The target was HpaR, the homoprotocatechuate degradation operon regulator from Rhodospirillales.

Target sequence: MNPENKFETNINRELRDFSRSLPMILLRTREIMMEKFRPNLRKYDLTDQQWRVLRALFDHGAKDLGELSDLCCILKPSITRIIRSMEKRDLVAKNADVSDNRRTIVSIMPRGEKLVVRIGPNSEKIYQEMTAAFGESELEDLYNKLDALEKKLGNREAT

Starting minibinder sequence: SIMQRLIDVIRAARSLSVDEFYRQWRDLAFEYYEANGAENEDDDGPALVTAVDLFRLARYILQQRAAGKLDIEAAIDELRRIFAQ

Computed backbone of the complex, before any changes:
């Protein structure tokens, strides 16, 4: 290909500045927020992903592994390993459907429920502090914009 | 009282969205636990047990509403039993 069109060639090879990578902006912002939550989770030996699993089951009741993978944004091989680890701590239980042994149903155990209740008030204080720092109306607008972005990009779309 | 505020949430359960019902319930249940149980280190402490039972009741209420079976007065009776234990 003859490089006679430098303008077009430069456009085709030029990446946006790294500071304008929206996926990186969202990841960095998530990490800033998670740094506020992690000390409380580590106090109870919970990872971010284990906490997402506990909250999904606590809020929504028993789920199969596919439903958990979708709800928690955790790939299916990883969710299987995470559930096994949490089962060893009596935080969750696996049950096979009697009529279909290939379907695994996961439910939260009383020890897992107690962890959510113990962690919950401090988790909500952290949300209150973030709301106060950013502004209540600004945060609500952000929720609405993130929801709209997700629907327009994902979906038929994965909602 | 927190029990009366939870009763008000139950009476509004059919008119609230699922998210709004859960948010109001959660805020009150954690307010109760923080006021009564933050100093109790025992896993069998009465405030922790009560707070867990409150969340089980919320889940039950939402399940009954989804099935078209929600009985408001029965749910209030169960809430009173939880606080009386």
């Amino acid at each position: 290909m003859n490089p006679e069109n430098k303008f077009e060639t430069n456009i085709n090879r030029e990446l946006r500045d790294f500071s304008r990578s929206l996926p990186m902006i969202l990841l960095r912002t998530r990490e800033i927020m998670m740094e506020k939550f992690r000390p409380n989770l580590r106090k109870y030996d919970l990872t971010d992903q284990q906490w997402r699993v506990l909250r999904a089951l606590f809020d929504h009741g028993a789920k199969d592994l596919g439903e958990l993978s979708d709800l928690c944004c955790i790939l299916k091989p990883s969710i299987t390993r995470i559930i096994r680890s949490m089962e060893k701590r009596d935080l969750v239980a696996k049950n096979a459907d009697v009529s279909d042994n290939r379907r695994t149903i996961v439910s939260i155990m009383p020890r897992g429920e107690k962890l959510v209740v113990r962690i919950g008030p401090n988790s909500e204080k952290i949300y209150q502090e973030m709301t106060a720092a950013f502004g209540e109306s600004e945060l609500e607008d952000l929720y609405n914009k993130l929801d709209a972005l997700e629907k327009k990009l994902g979906n038929r779309e994965a909602t | 009282s927190i029990m009366q505020r939870l009763i008000d949430v139950i009476r509004a359960a059919r008119s609230l969205s699922v998210d709004e019902f859960y948010r109001q319930w959660r805020d009150l249940a954690f307010e109760y636990y923080e006021a009564n149980g933050a100093e109790n280190e025992d896993d069998d402490g009465p405030a922790l047990v009560t707070a867990v039972d409150l969340f089980r009741l919320a889940r039950y209420i939402l399940q009954q509403r989804a099935a078209g079976k929600l009985d408001i007065e029965a749910a209030i009776d169960e809430l009173r039993r939880i606080f009386a234990q």

Every structure and every effect on binding described here was computed, not measured.

The first variant combined the binder mutations Asp42Gln and Leu48Trp. Loop residue Asp42 had grazed the target's Arg118, while Leu48, in helix 3, had packed against Lys114, Val117 and Arg118. Incorporating both was predicted to reduce affinity, so the starting design remained the running best. Gln42 found no steady partner, and Trp48 lay against the target's Pro110 and Lys114. The binder's Glu41 and Asp43 lost their bonds to the target, although Tyr33 and Asp44 gained bonds to Arg118. The indole may have been too bulky for the leucine's place.

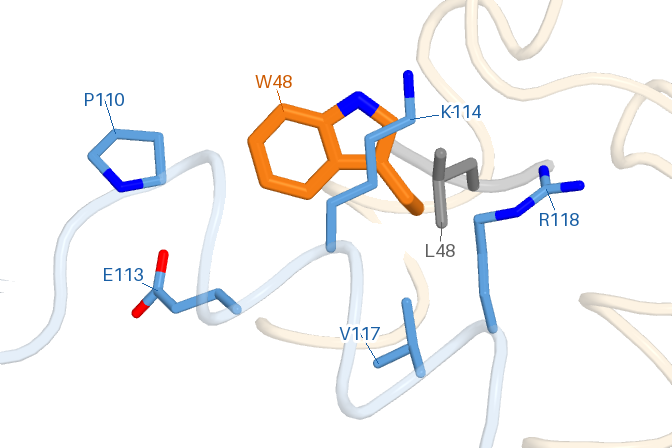
Leu48Trp near the target's Pro110, Lys114, Val117 and Arg118, with the old side chain gray, the new one orange and target residues blue. These views use one predicted model apiece and draw its polar contacts as dashes; the text counts only contacts that most of the models share.

Leu48Ser and Val52Gly shrank neighboring helix 3 residues, of which Val52 had rested on the target's Glu113, Lys114 and Val117. The variant was dropped, as its predicted binding was far worse. No reliable complex emerged, probably because the mutations stripped away the nonpolar cover over Val117.

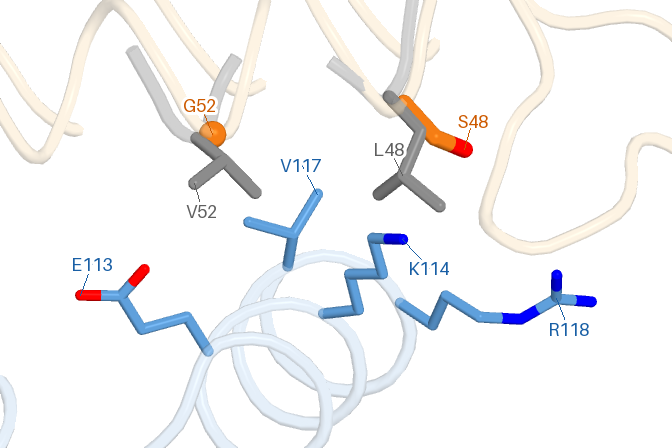
Leu48Ser and Val52Gly beside the target's Glu113, Lys114, Val117 and Arg118.

Tyr33Asn, Glu41Ile, Ala51Phe and Arg59Lys came together. Tyr33 had packed on the target's Val117 and Pro121, Glu41 had made a backbone hydrogen bond to Arg118, and Ala51 had brushed Val117. Arg59 had bonded to the target's Phe58 backbone and paired with Glu113. This variant was expected to bind far less tightly than the running best. Its placement was uncertain, and no single mutation could be blamed.

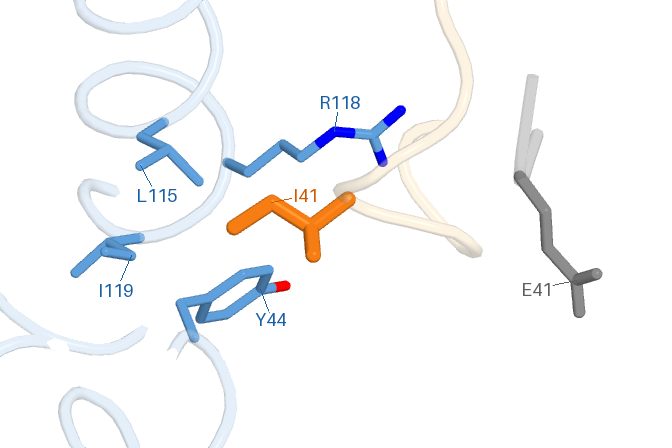
Glu41Ile, laid onto the earlier pose, near the target's Tyr44, Leu115, Arg118 and Ile119.

Another variant carried Phe30Met, Ala51Asp, Val52Trp and Arg56Tyr. Phe30, in helix 2, had covered the target's Gly120, Pro121 and Glu124, and Arg56, in helix 3, had formed a salt bridge with Glu113. Incorporating the set sharply reduced predicted affinity. The model gave no trustworthy pose; a charge and a bulky ring beside the target's Val117 were plausible liabilities.

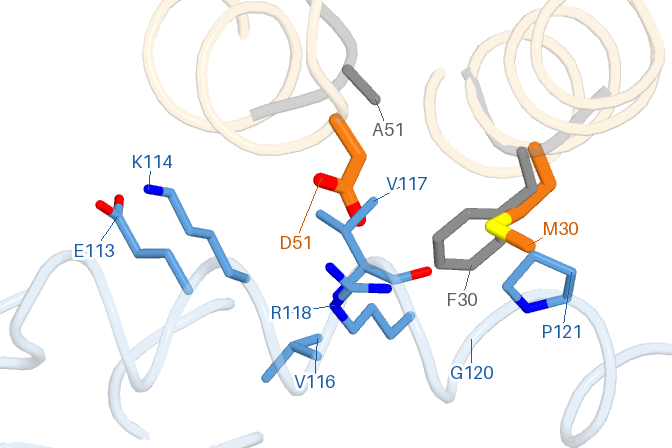
Phe30Met and Ala51Asp, laid onto the earlier pose, near the target's Val117, Gly120 and Pro121.

Phe30Lys, Glu41Asp, Asp42Leu and Val52Arg altered two packing residues and the loop beside the target's Arg118. This variant was discarded, with much weaker computed binding. It had no dependable pose, perhaps because positive charges had replaced nonpolar groups facing a lysine- and arginine-rich helix.

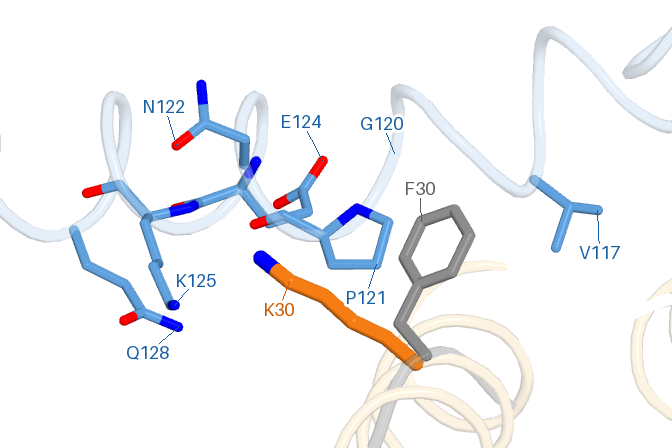
Phe30Lys, laid onto the earlier pose, near the target's Gly120, Pro121, Glu124 and Lys125.

Phe30Met was then paired with Glu34Leu, which replaced a helix 2 residue salt-bridged to the target's Lys125. The pair was predicted to bind less tightly than the running best. Met30 touched the target's Val117 and Gly120 but not Pro121 or Glu124, and Leu34 packed on Pro121. A flexible methionine may have covered this surface less well than a flat ring.

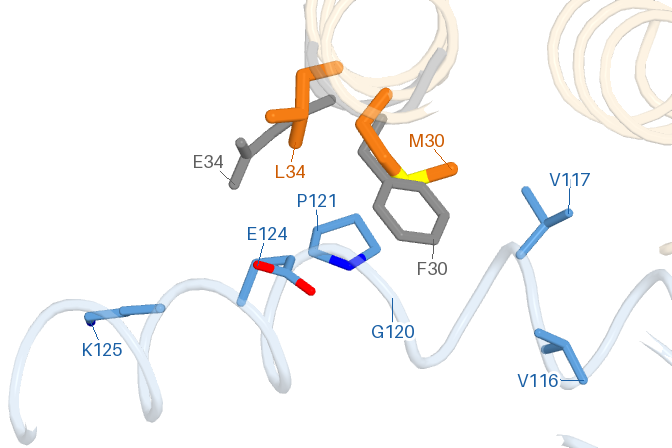
Phe30Met and Glu34Leu near the target's Val117, Gly120, Pro121 and Lys125.

Phe30Leu, Tyr33Phe, Glu34Arg and Leu48Glu changed the binder's contacts along the target helix from Lys114 to Lys125. Incorporating them was predicted to reduce affinity greatly. No convincing complex formed. Arg34 might have repelled the target's Lys125, and Glu48 might have buried a charge against Val117.

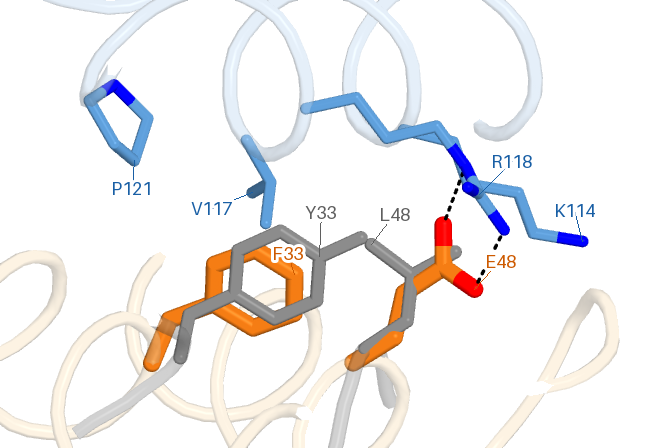
Leu48Glu and Tyr33Phe, laid onto the earlier pose, near the target's Lys114, Val117, Arg118 and Pro121.

Phe30Gln and Arg56Asn put neutral amides in place of the ring over the target's Gly120 and the charge paired with Glu113. The variant was dropped for far poorer predicted binding. Its position was unresolved, plausibly because both packing and charge pairing had been lost.

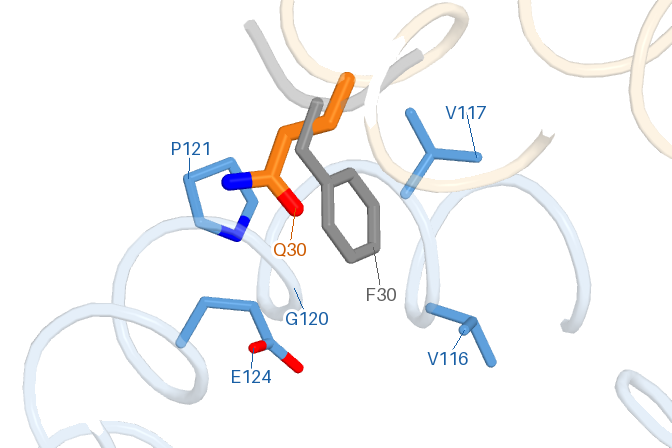
Phe30Gln, laid onto the earlier pose, near the target's Gly120, Pro121 and Glu124.

Tyr33Glu, Ala51Pro, Phe55Tyr and Arg59Leu followed. The binder's Phe55 had packed against the target's Phe58 and Val117. This variant was expected to bind much less tightly than the running best, and it could not be placed reliably. Proline may have disrupted helix 3, and leucine could not reproduce the polar bonds of the binder's Arg59.

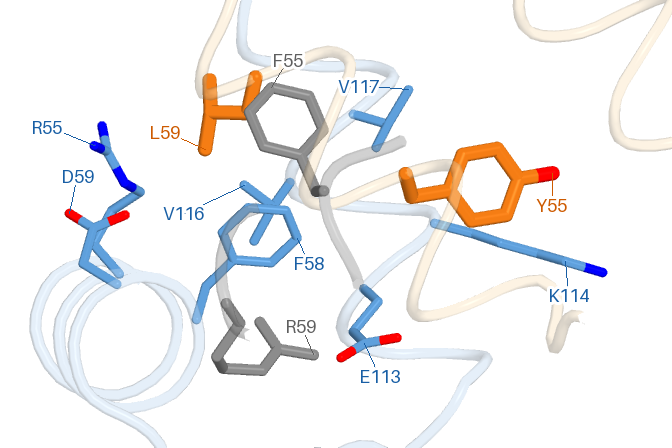
Phe55Tyr and Arg59Leu, laid onto the earlier pose, near the target's Phe58, Glu113 and Val117.

Phe30Ser, on its own, removed the ring from the target's Gly120, Pro121 and Glu124. Incorporating it caused a large fall in predicted affinity and left no credible pose. Glycine has no side chain, so the target's Gly120 probably offered a shallow hollow that phenylalanine filled well.

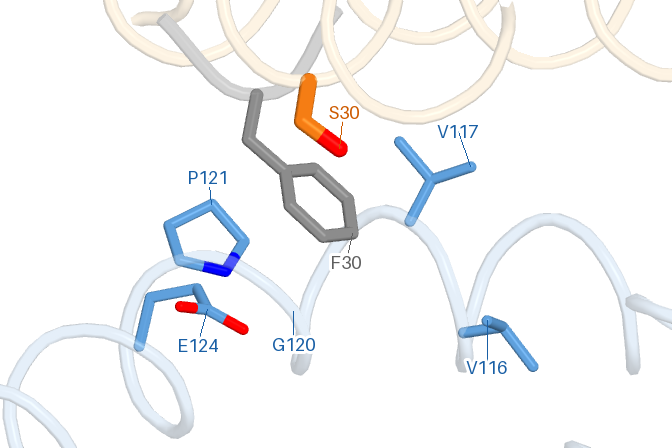
Phe30Ser, laid onto the earlier pose, near the target's Gly120, Pro121 and Glu124.

Phe30Asn and Glu34Ala removed the same ring along with the salt bridge to the target's Lys125. The variant was set aside, as its modelled binding was worse. Asn30 touched only the target's Gly120, and Ala34 met Pro121. Reduced packing was a likely cause, although the contacts did not explain why this pair suffered less than Phe30Ser.

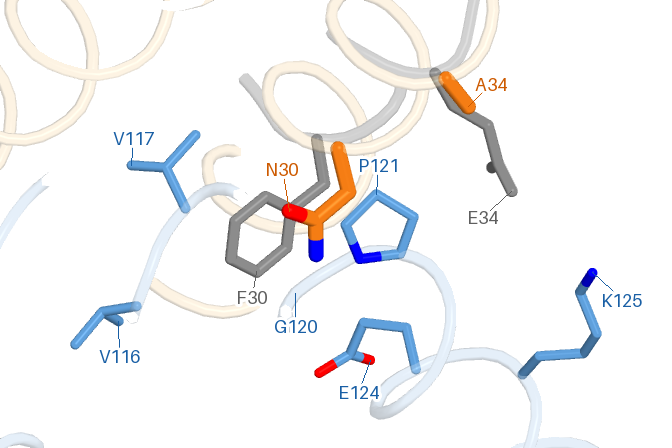
Phe30Asn and Glu34Ala near the target's Gly120, Pro121, Glu124 and Lys125.

Tyr22Met came with Asp42Ser. Tyr22, in helix 2, had packed on and hydrogen-bonded to the target's Asp59, while Asp42 had only skimmed Arg118. The variant was predicted to bind more tightly than the running best and replaced it. Met22 had no steady contact, but Ser42 made a backbone hydrogen bond to the target's Arg118. A better-seated loop may have helped, though neither mutation was tested alone.

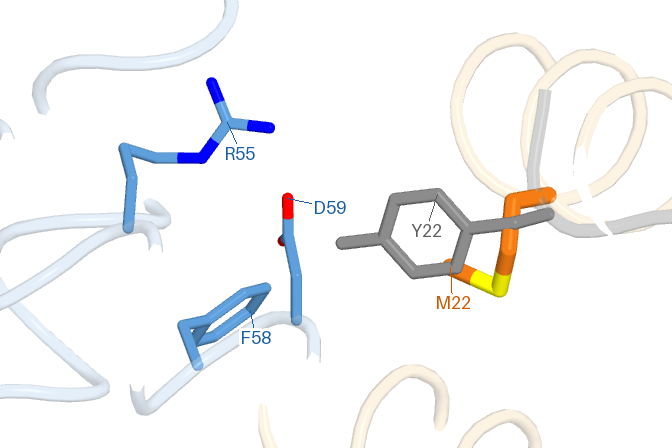
Tyr22Met near the target's Arg55, Phe58 and Asp59.

Ala58Arg was added to this design at a helix 3 position that had made no lasting target contact. Incorporating it boosted predicted affinity, and it was carried forward. Arg58 formed a salt bridge with the target's Asp59, while the binder's Met22 gained packing on Asp59 and Tyr33 on Pro121. The long, positive side chain apparently reached a carboxylate that alanine could not.

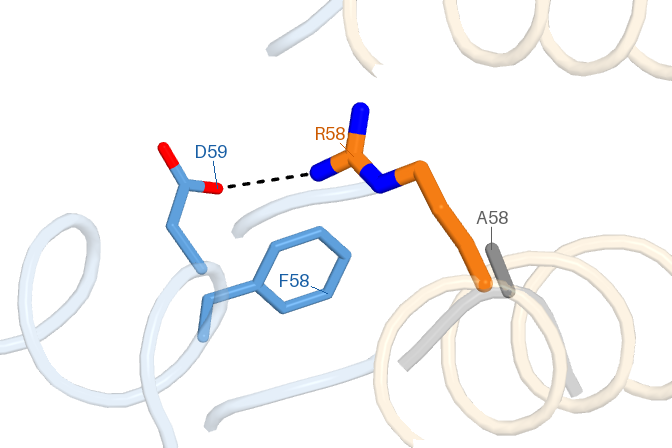
Ala58Arg beside the target's Phe58 and Asp59.

Glu34Leu, Gly37Lys, Ala38Ser and Gly45Asp were introduced next. Glu34 had by then packed on the target's Pro121 as well as pairing with Lys125; the three loop residues had no stable partners. The variant was a keeper, with better predicted binding, and became the running best. Leu34 retained only the Pro121 packing, and the new loop residues still made no steady contact. However, the binder's Glu41 exchanged its backbone bond to the target's Arg118 for a salt bridge with Lys43 and a hydrogen bond to Tyr44. Loop reshaping may have contributed. The result also suggested that Phe30Met had caused the earlier loss when paired with Glu34Leu.

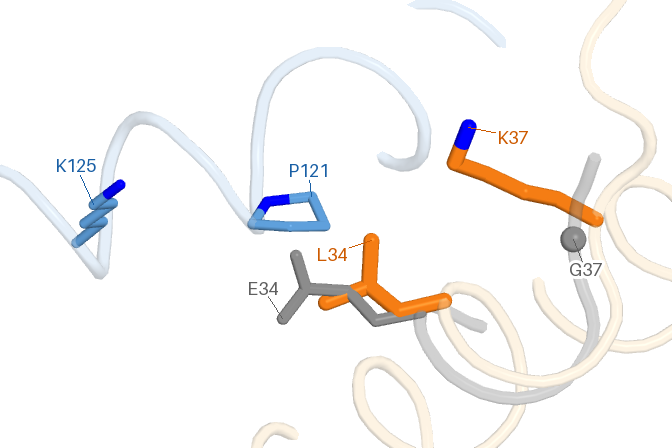
Glu34Leu and Gly37Lys with the target's Pro121 and Lys125.

Leu34Tyr and Arg56Met replaced the leucine on the target's Pro121 and an arginine paired with Glu113. This variant was expected to bind far less tightly than the running best and was not kept. Tyr34 still touched the target's Pro121, but Met56 packed on Pro110 instead of Glu113. The binder's Phe30 lost contact with Gly120, and Arg26 left its salt bridge with the target's Glu124 for Phe58 and Asp59, close to the like-charged Arg55. Losing the charge at position 56, or enlarging position 34, may have shifted the binder.

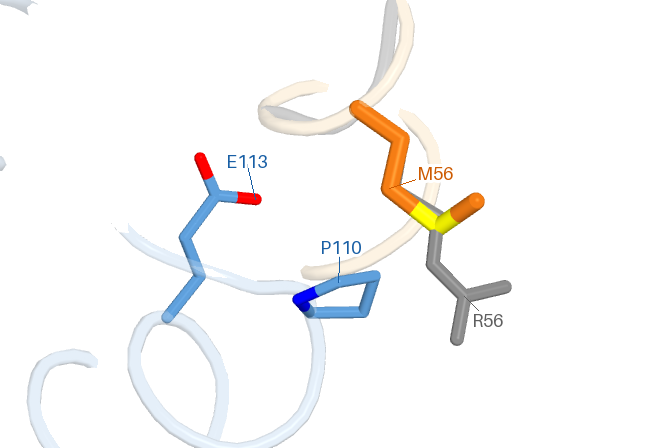
Arg56Met, with the old binder laid onto the new pose, near the target's Pro110 and Glu113.

The best design overall carried Tyr22Met, Glu34Leu, Gly37Lys, Ala38Ser, Asp42Ser, Gly45Asp and Ala58Arg. It was predicted to bind far better than the start, with a confidently modelled interface.

Final sequence: SIMQRLIDVIRAARSLSVDEFMRQWRDLAFEYYLANKSENESDDDPALVTAVDLFRLRRYILQQRAAGKLDIEAAIDELRRIFAQ

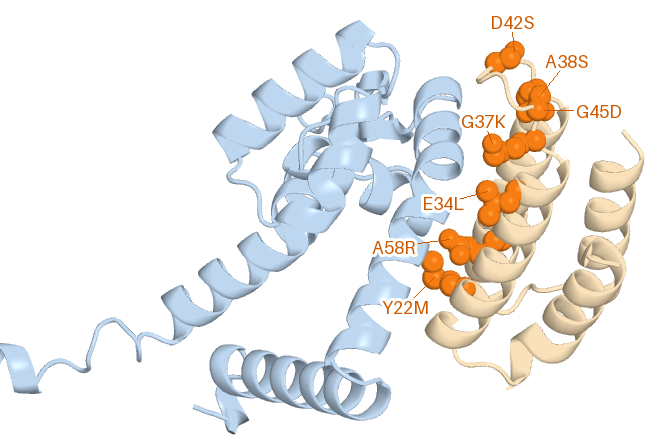
The final complex, with the target pale blue, the binder pale orange and side chains differing from the start as orange spheres.

The predictions favored a nonpolar center on the binder: Phe30 over the target's Gly120 and Pro121, Leu34 on Pro121, and Tyr33, Leu48, Val52 and Phe55 around Val117. At the edges they favored complementary charges, with the binder's Arg26 facing the target's Glu124, Arg56 and Arg59 facing Glu113, and Arg58 facing Asp59. In the binder's loop, acidic Glu41 and Asp43 paired with the target's Lys43 and Arg118, respectively, and Ser42 added a backbone bond. The hydrogen bond from Tyr22 and the salt bridge from Glu34 appeared dispensable. Above all, the predictions argued against giving up the Phe30 ring. They also disfavored shrinking, enlarging or charging positions 48 and 52, and replacing Arg56 or Arg59, although those changes were only tested in combinations.